# Mutations in a nanobody designed against Plexin-A4

The target is an IPT/TIG domain of mouse Plexin-A4.

Target sequence: PRITEIIPVTGPREGGTKVTIRGENLGLEFRDIASHVKVAGVECSPLVDGYIPAEQIVCEMGEAKPSQHAGFVEICVAVCRPEFMARSSQLYYFM

Starting nanobody (the binder, numbered sequentially along its chain): QVQLQESGGGLVQAGSSLRLACAATGSSVSRLPMGWYRQAPGKQRGMVAIINTDGTTIYADSVKGRFTISRDNAKNTVYLQMNSLKPEDTATYYCHAGEIEEDYDGEELYFYWGQGTQVTVSS

This is the structural model for those sequences.
């Protein structure tokens, strides 16, 4: 799997931002990606209505801890093993 | 490892301008996402402005149109130009740098901070 773009790249620490993750080979169905989507170390809850097989995940950000400032998007497709994981090149920043 | 030193803070009246500087050693500022955060007493440290390695910028809503982040590679320094200062801008301002380290465990993002410079804006 490969992440090509994240939108937006910033959001409030309180969470609630819907983050769109675009890429390639992002699973064949929603359950393949539903167990592990993290943005800057924070859980981002995937939304079935925003999922496009292989191409797109939309998730809703949780609340950031005071020590969390920025980080990569990280996903697992089916299992969390290196060959089935993707990490963004873009950083997401908490306001 | 990168080391950061802020300067340019002070006490000013509302409506004034200040320019903060963050001088870096140990790494080039052009190769790191860098920025400014601020912390007022009793509040969490919050993002003010970020300048990414490709030159794109991100600003907190409360400072858009008033603050400008820039980078001077020759001086290895990042600046924050603060115009139209308001009392609510009063805070300790911290420079930060993100450094991506690649080792046998993969890529890791580390954040480095300066010691902070005080900005106080009186009404």
């Amino acid at each position: 799997p490969r992440i090509t773009e994240i939108i937006p790249v910033t959001g409030p620490r309180e969470g609630g931002t819907k983050v769109t993750i675009r890429g390639e080979n992002l699973g064949l169905e929603f359950r393949d990606i539903a167990s592990h989507v993290k943005v800057a170390g924070v859980e981002c809850s995937p939304l079935v209505d925003g999922y496009i097989p292989a191409e797109q995940i939309v998730c809703e950000m949780g609340e950031a801890k005071p020590s969390q400032h920025a980080g990569f998007v990280e996903i697992c497709v089916a299992v969390c093993r290196p060959e089935f994981m993707a990490r963004s090149s873009q950083l997401y920043y908490f306001m | 490892q990168v080391q950061l030193q802020e300067s340019g803070g002070g006490l000013v009246q509302a409506g004034s301008s200040l320019r903060l500087a963050c001088a870096a050693t140990g790494s080039s500022v052009s190769r790191l996402p860098m920025g400014w955060y601020r912390q007022a007493p009793g509040k969490q440290r919050g993002m003010v402005a970020i300048i990414n390695t490709d030159g794109t910028t991100i600003y907190a809503d409360s400072v858009k149109g008033r603050f400008t982040i820039s980078r001077d590679n020759a001086k290895n320094t990042v600046y924050l130009q603060m115009n139209s200062l308001k009392p609510e801008d009063t805070a300790t301002y911290y420079c930060h740098a993100g450094e991506i380290e690649e080792d046998y465990d993969g890529e890791e993002l580390y954040f480095y901070w300066g010691q902070g410079t005080q900005v106080t804006v009186s009404s």

All structures and effects on binding described here are a model's plausible estimates, and none has been measured.

Round 1. The mutation F111Y adds a hydroxyl to a CDR3 phenylalanine that rests against target loop residues H69 and A70. It is predicted to impair binding relative to the parent, the best design so far, which here is the starting nanobody. The variant has no reliably modelled position on the target. The hydroxyl may be hard to accommodate, either because it lengthens the side chain or because it lacks a hydrogen-bonding partner.

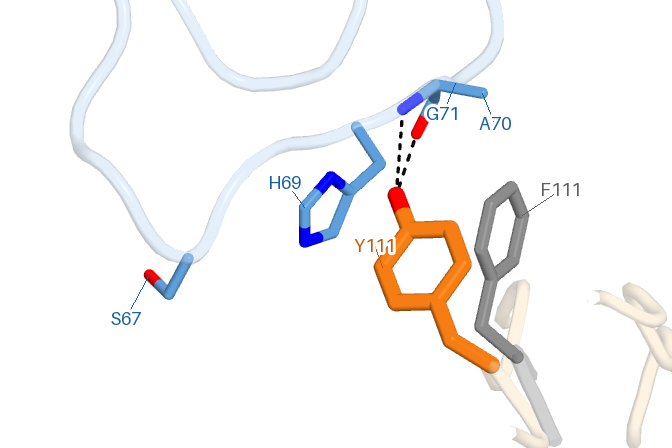
F111Y is shown with the old side chain in gray, the new one in orange, and target residues S67, H69, A70 and G71 in blue. In every panel, a dashed line is a polar contact in that particular model; the text follows the consensus of the predictions, so the two can differ.

Round 2. In CDR2, binder I58 lies against target V9, T10 and Y93, and I58L replaces it with its isomer. The variant underperforms the parent in silico, and its placement is uncertain. Leucine is just as large and about as hydrophobic but branches farther from the backbone, so this patch appears to be sensitive to shape.

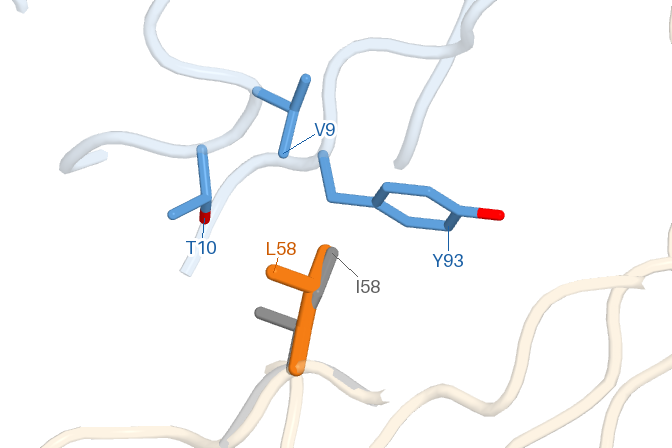
I58L is shown beside target V9, T10 and Y93.

Round 3. I58T puts a smaller, partly polar residue in place of the isoleucine that meets target V9, T10 and Y93. The change is expected to hurt binding, and no dependable complex emerges. Threonine keeps isoleucine's branch at the β-carbon, the first carbon of the side chain, which suggests that branching is not enough without the nonpolar bulk.

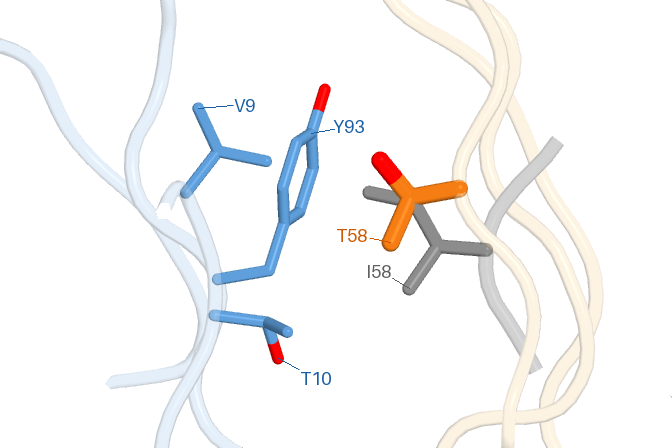
I58T is drawn with target V9, T10 and Y93.

Round 4. With I58Q, the binder presents a flexible amide where isoleucine touches target V9, T10 and Y93. The parent outperforms this variant in silico. The model cannot place it with confidence, perhaps because an amide gives up favorable contact with water when it sits against valine and an aromatic ring.

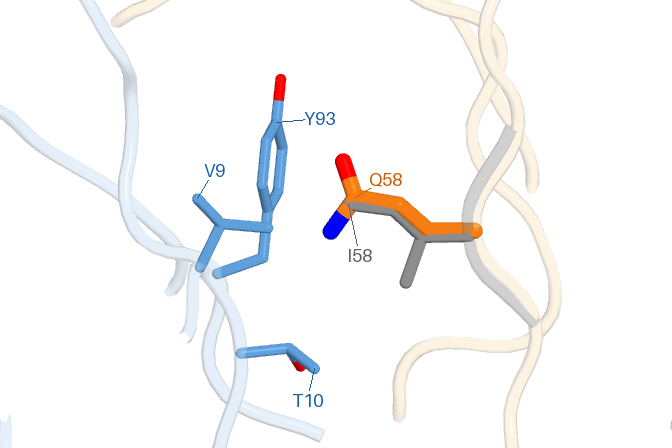
I58Q is overlaid on the parent's pose near target V9, T10 and Y93.

Round 5. P33F introduces an aromatic ring in CDR1, where the binder's proline contacts target L91. Predicted binding is essentially unchanged, and the parent is retained. F33 also contacts L91, while binder L109 trades its contact with L91 for one with target F72. The larger residue seems to redistribute hydrophobic packing without a net gain.

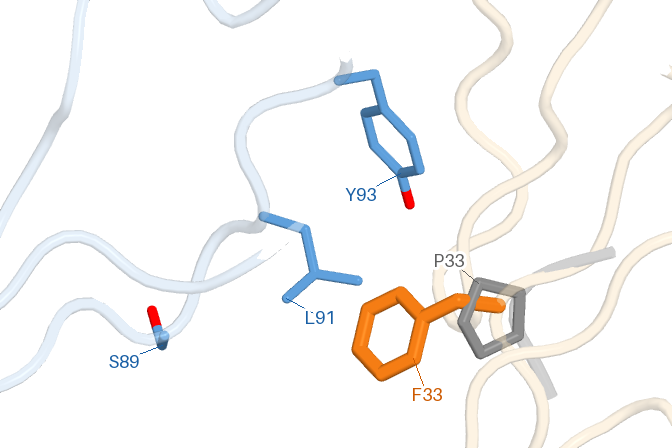
P33F is shown among target S89, L91 and Y93.

Round 6. Binder L109, in CDR3, also leans on target L91 in the parent, and L109H exchanges it for an imidazole ring. The mutation is predicted to impair binding. No well-defined binding arrangement is found, and a flat, polar ring is probably a poorer partner for the target's leucine than an aliphatic side chain is.

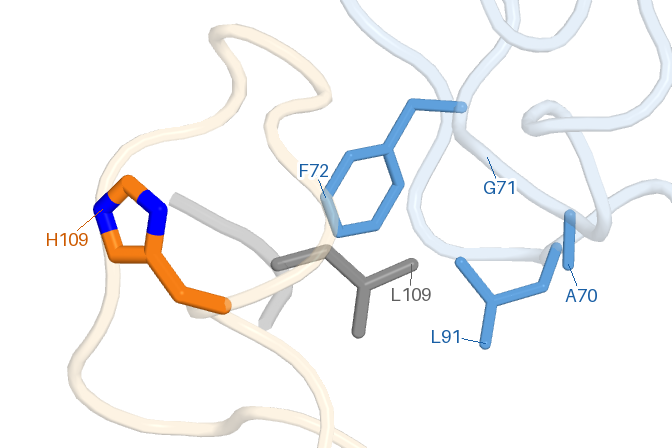
L109H is superimposed on the parent's pose with target A70, G71, F72 and L91.

Round 7. I100G removes the CDR3 side chain that sits against target F72. The variant underperforms in silico and cannot be reliably positioned. Glycine leaves no side chain to meet the phenyl ring and gives the backbone more freedom, and either effect could destabilize this part of the interface.

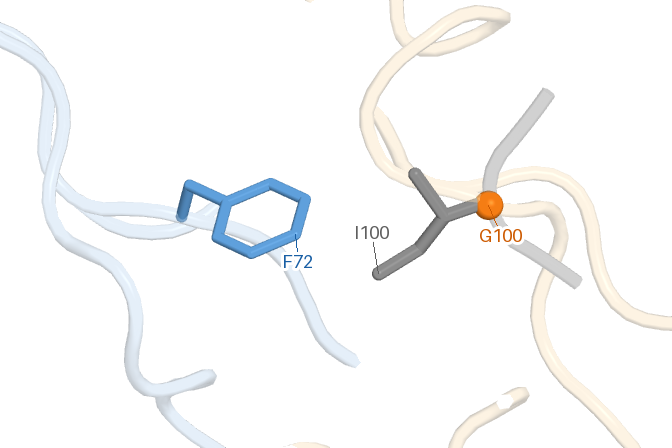
I100G is shown next to target F72.

Round 8. I58S shortens the binder's contact residue for target V9, T10 and Y93 to a small alcohol. This is expected to hurt binding, and the modelled complex is uncertain. Serine supplies neither the shape nor the nonpolar surface of isoleucine, so it probably leaves the patch poorly covered.

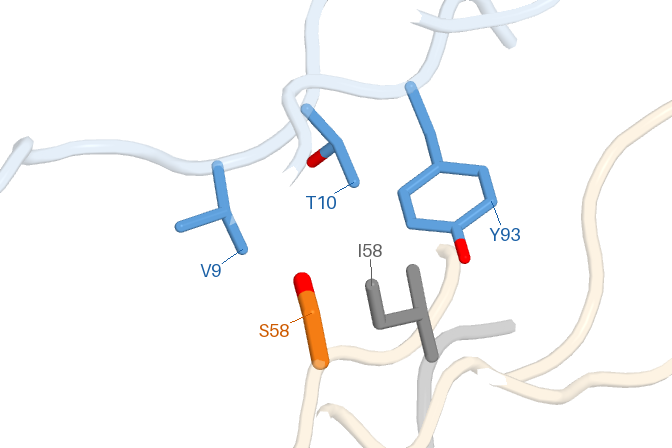
I58S appears with target V9, T10 and Y93.

Round 9. P33Y replaces the CDR1 proline that touches target L91 with tyrosine. The model predicts impaired binding and offers no trustworthy placement. Because phenylalanine is tolerated here in the same parent, the aromatic ring alone is unlikely to be responsible. The added hydroxyl may crowd the site or become buried without a partner.

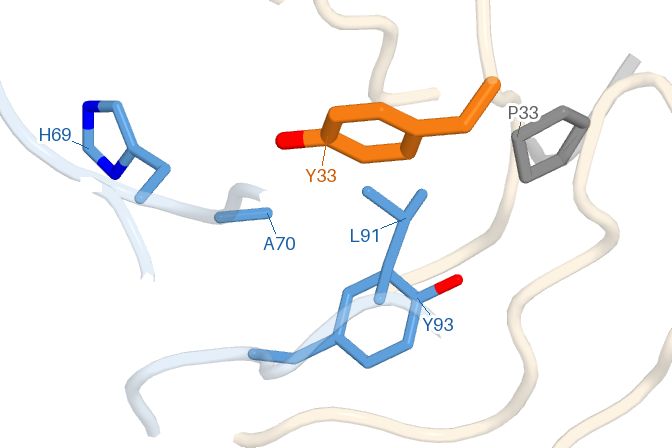
P33Y is drawn with target H69, A70, L91 and Y93.

Round 10. I58E brings a negative charge to the position where the binder's isoleucine packs with target V9, T10 and Y93. It underperforms the parent in silico, with no settled position on the target. None of these target residues can balance a carboxylate. Taken with the leucine, threonine, glutamine and serine variants, the result suggests that the site needs both the hydrophobicity and the particular shape of isoleucine.

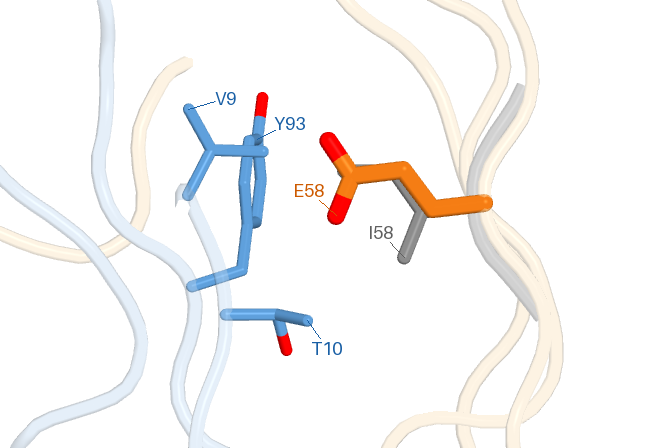
I58E is laid over the parent's pose beside target V9, T10 and Y93.

Round 11. Binder E107, in CDR3, lies against target strand residue R87, forms a salt bridge with it and hydrogen-bonds to it through the binder backbone. E107G deletes the side chain. The mutation is predicted to improve binding greatly, and the variant becomes the parent. G107 gives up the contacts with R87 and forms a backbone-to-backbone hydrogen bond with target F72. Similar bonds appear between binder G106 and target G41, and between binder L109 and target A70. Glycine's small size and conformational freedom probably let CDR3 settle along the target's main chain, an arrangement that appears to be worth much more than the salt bridge.

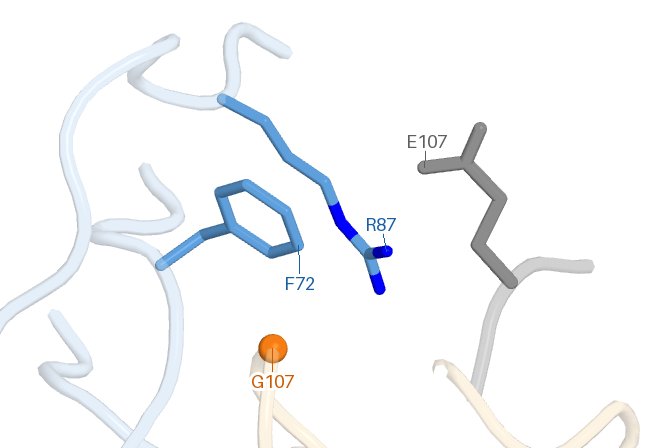
E107G is shown with target F72 and R87, with the old binder laid onto the new pose.

Round 12. On the parent carrying E107G, I100T substitutes threonine for the isoleucine that contacts target F72 in the starting design. The variant outperforms the parent in silico and is carried forward. T100 only grazes F72, and binder I58 loses contact with target V9, so the contacts do not explain the gain. A small β-branched residue may suit the rearranged loop while restraining it more than glycine does, although glycine was tested in a different parent.

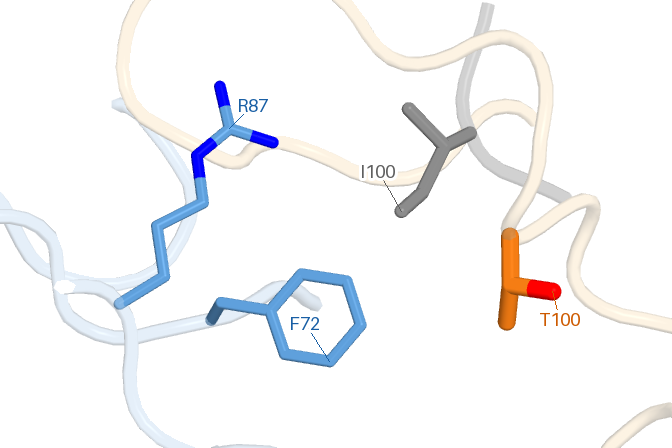
I100T is shown near target F72 and R87.

Round 13. G107K places a long, positively charged side chain on the binder glycine whose backbone pairs with that of target F72. This is expected to hurt binding severely, and the model no longer finds a credible complex. Repulsion from target R87 is possible, but the simpler inference is that a large side chain disrupts the close backbone approach that glycine allows.

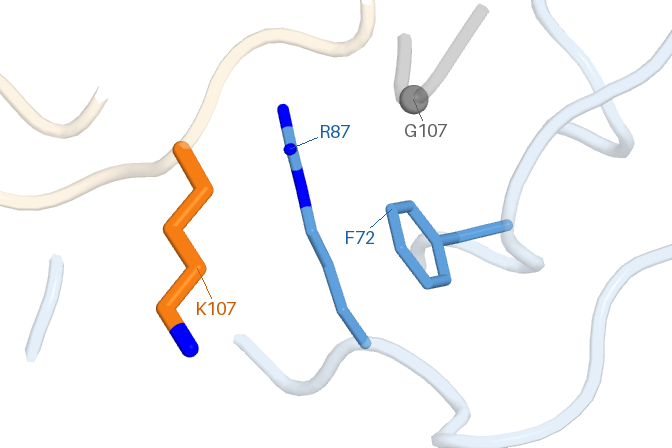
G107K is overlaid on the parent's pose with target F72 and R87.

Round 14. In the current parent, binder L109 contacts target A70, G71, F72 and L91, and its backbone is hydrogen-bonded to that of A70. L109A trims the side chain to a methyl group. The variant underperforms by a wide margin in silico, and its placement is unreliable. Alanine could in principle make the same backbone bond, so nonpolar packing is probably needed to hold this segment in place.

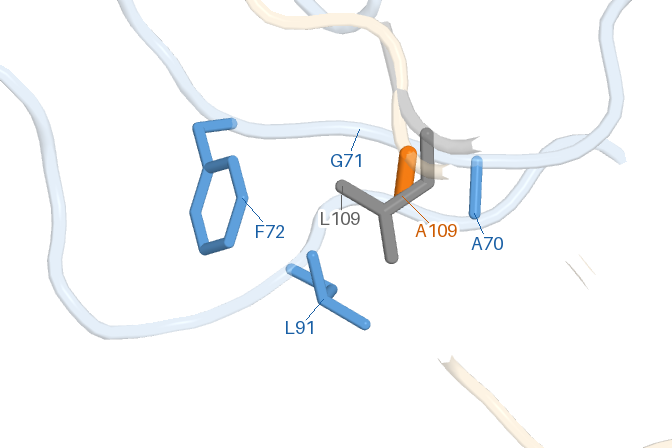
L109A is drawn with target A70, G71, F72 and L91.

Round 15. G106E adds an acidic side chain to the CDR3 glycine that bonds to target G41, backbone to backbone. The mutation is predicted to impair binding. E106 nevertheless keeps the G41 bond, packs and forms a salt bridge with target K38, and hydrogen-bonds through its backbone to target E74. These favorable-looking contacts do not account for the outcome. Backbone strain or the nearby negative charge of E74 may outweigh the new ion pair.

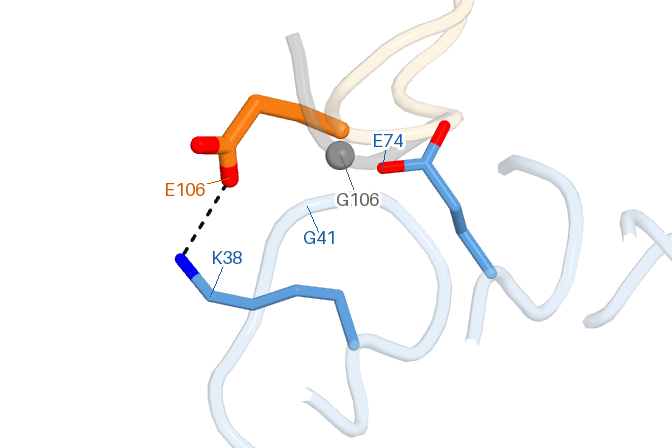
G106E is shown among target K38, G41 and E74.

Round 16. F111L swaps the binder ring that rests on target H69 and A70 for an aliphatic side chain. The variant performs about as well as the parent in silico and is not adopted. L111 keeps the contact with H69 but not with A70, and binder I58 regains target V9. Together with the tyrosine result in an earlier parent, this suggests that nonpolar character matters more than aromaticity at this position.

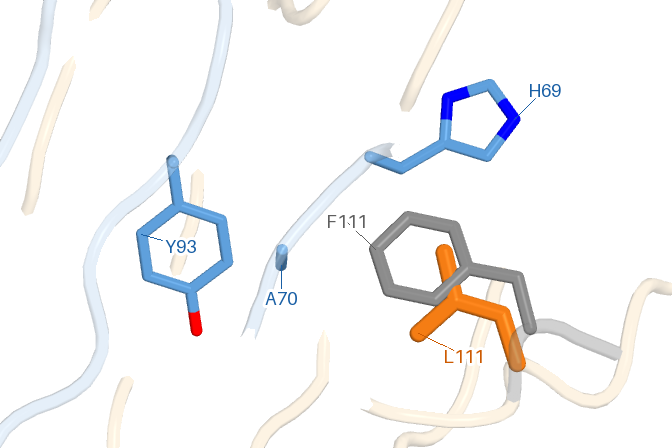
F111L appears beside target H69, A70 and Y93.

Round 17. G107E restores the original glutamate, now alongside T100, in place of the binder glycine that pairs with the backbone of target F72. A large loss of binding is predicted, and the variant has no convincing position on the target. Since lysine and glutamate both fare much worse than glycine despite their opposite charges, the likely constraint is room or backbone geometry.

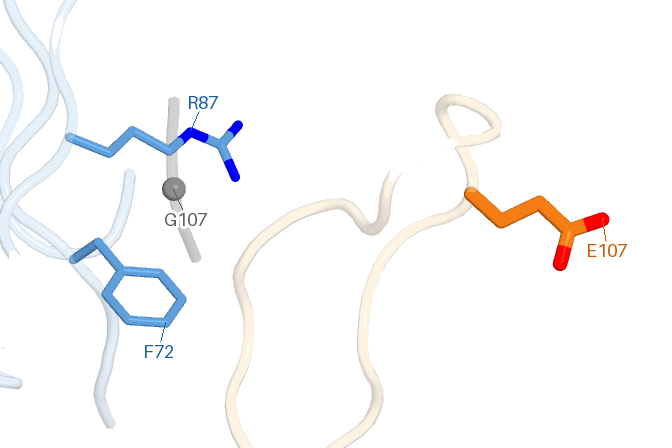
G107E is superimposed on the parent's pose near target F72 and R87.

Round 18. L109V shortens by one carbon the binder leucine that packs against target A70, G71, F72 and L91 and shares a backbone hydrogen bond with A70. The variant far outperforms the parent in silico and replaces it. V109 retains the A70 bond and the packing with G71 and F72, but no longer packs against A70 or L91. Elsewhere, binder Y37 gains a hydrogen bond to the backbone of target F94, binder M47 reaches target T10, and binder I58 recovers target V9. Valine favors an extended backbone and offers more nonpolar surface than alanine without the polarity of histidine. Its compact shape may also let the rest of the nanobody sit closer than leucine does.

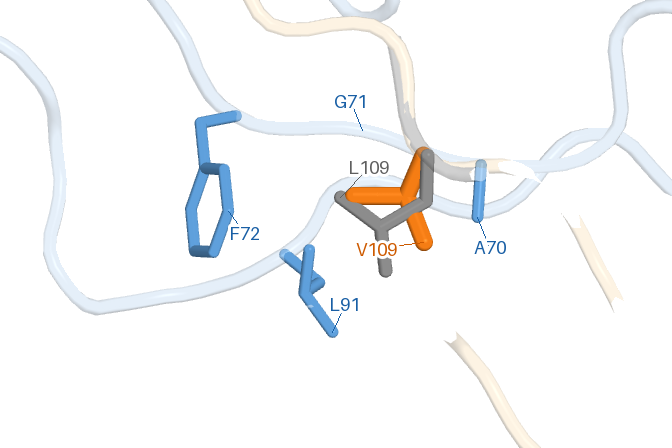
L109V is shown with target A70, G71, F72 and L91.

The best design overall carries E107G, I100T and L109V. It is predicted to bind far better than the starting nanobody, and its interface is modelled with confidence.

Final nanobody sequence: QVQLQESGGGLVQAGSSLRLACAATGSSVSRLPMGWYRQAPGKQRGMVAIINTDGTTIYADSVKGRFTISRDNAKNTVYLQMNSLKPEDTATYYCHAGETEEDYDGGEVYFYWGQGTQVTVSS

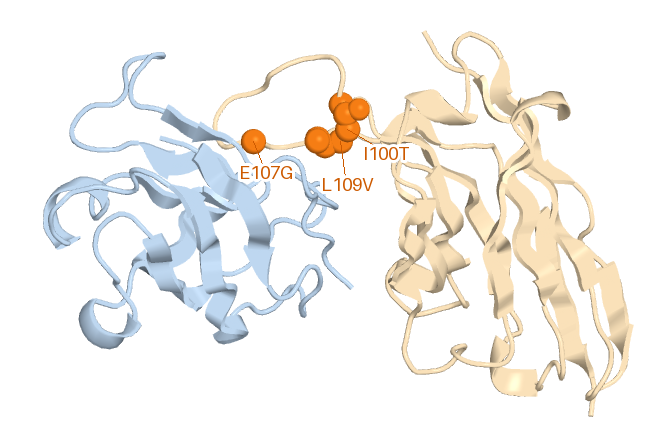
The whole final complex is shown with the target in pale blue, the binder in pale orange, and the side chains that differ from the start as orange spheres.

The predictions favor a binder whose CDR3 lies close along the target's backbone, with binder G106, G107 and V109 hydrogen-bonded to target G41, F72 and A70, respectively. Glycine is preferred at 106 and especially at 107. Position 109 does best with a compact, branched hydrophobic residue against target G71 and F72. At 100, threonine is favored over isoleucine once G107 is present, and in the final design it contacts target F72 and L91. Target R87 remains engaged by a salt bridge from binder D103 and a hydrogen bond from the backbone of binder Y104, although neither position was varied.

Around this core, the predictions favor nonpolar side chains of suitable shape: isoleucine at binder 58 against target V9, T10 and Y93, proline or phenylalanine at 33 against L91, and phenylalanine or leucine at 111 against H69. Further contacts, not tested by mutation, include binder I50 and N52 with target Y93, Y37 with F94, M47 with T10 and M95, and W113 with H69.

The predictions disfavor tyrosine at binder 33 or 111, every tested replacement of I58, glycine at 100, and alanine or histidine at 109. They also argue against replacing G106 or G107 with a charged residue in pursuit of a salt bridge, because close backbone pairing and well-fitted nonpolar packing appear to count for more on this surface.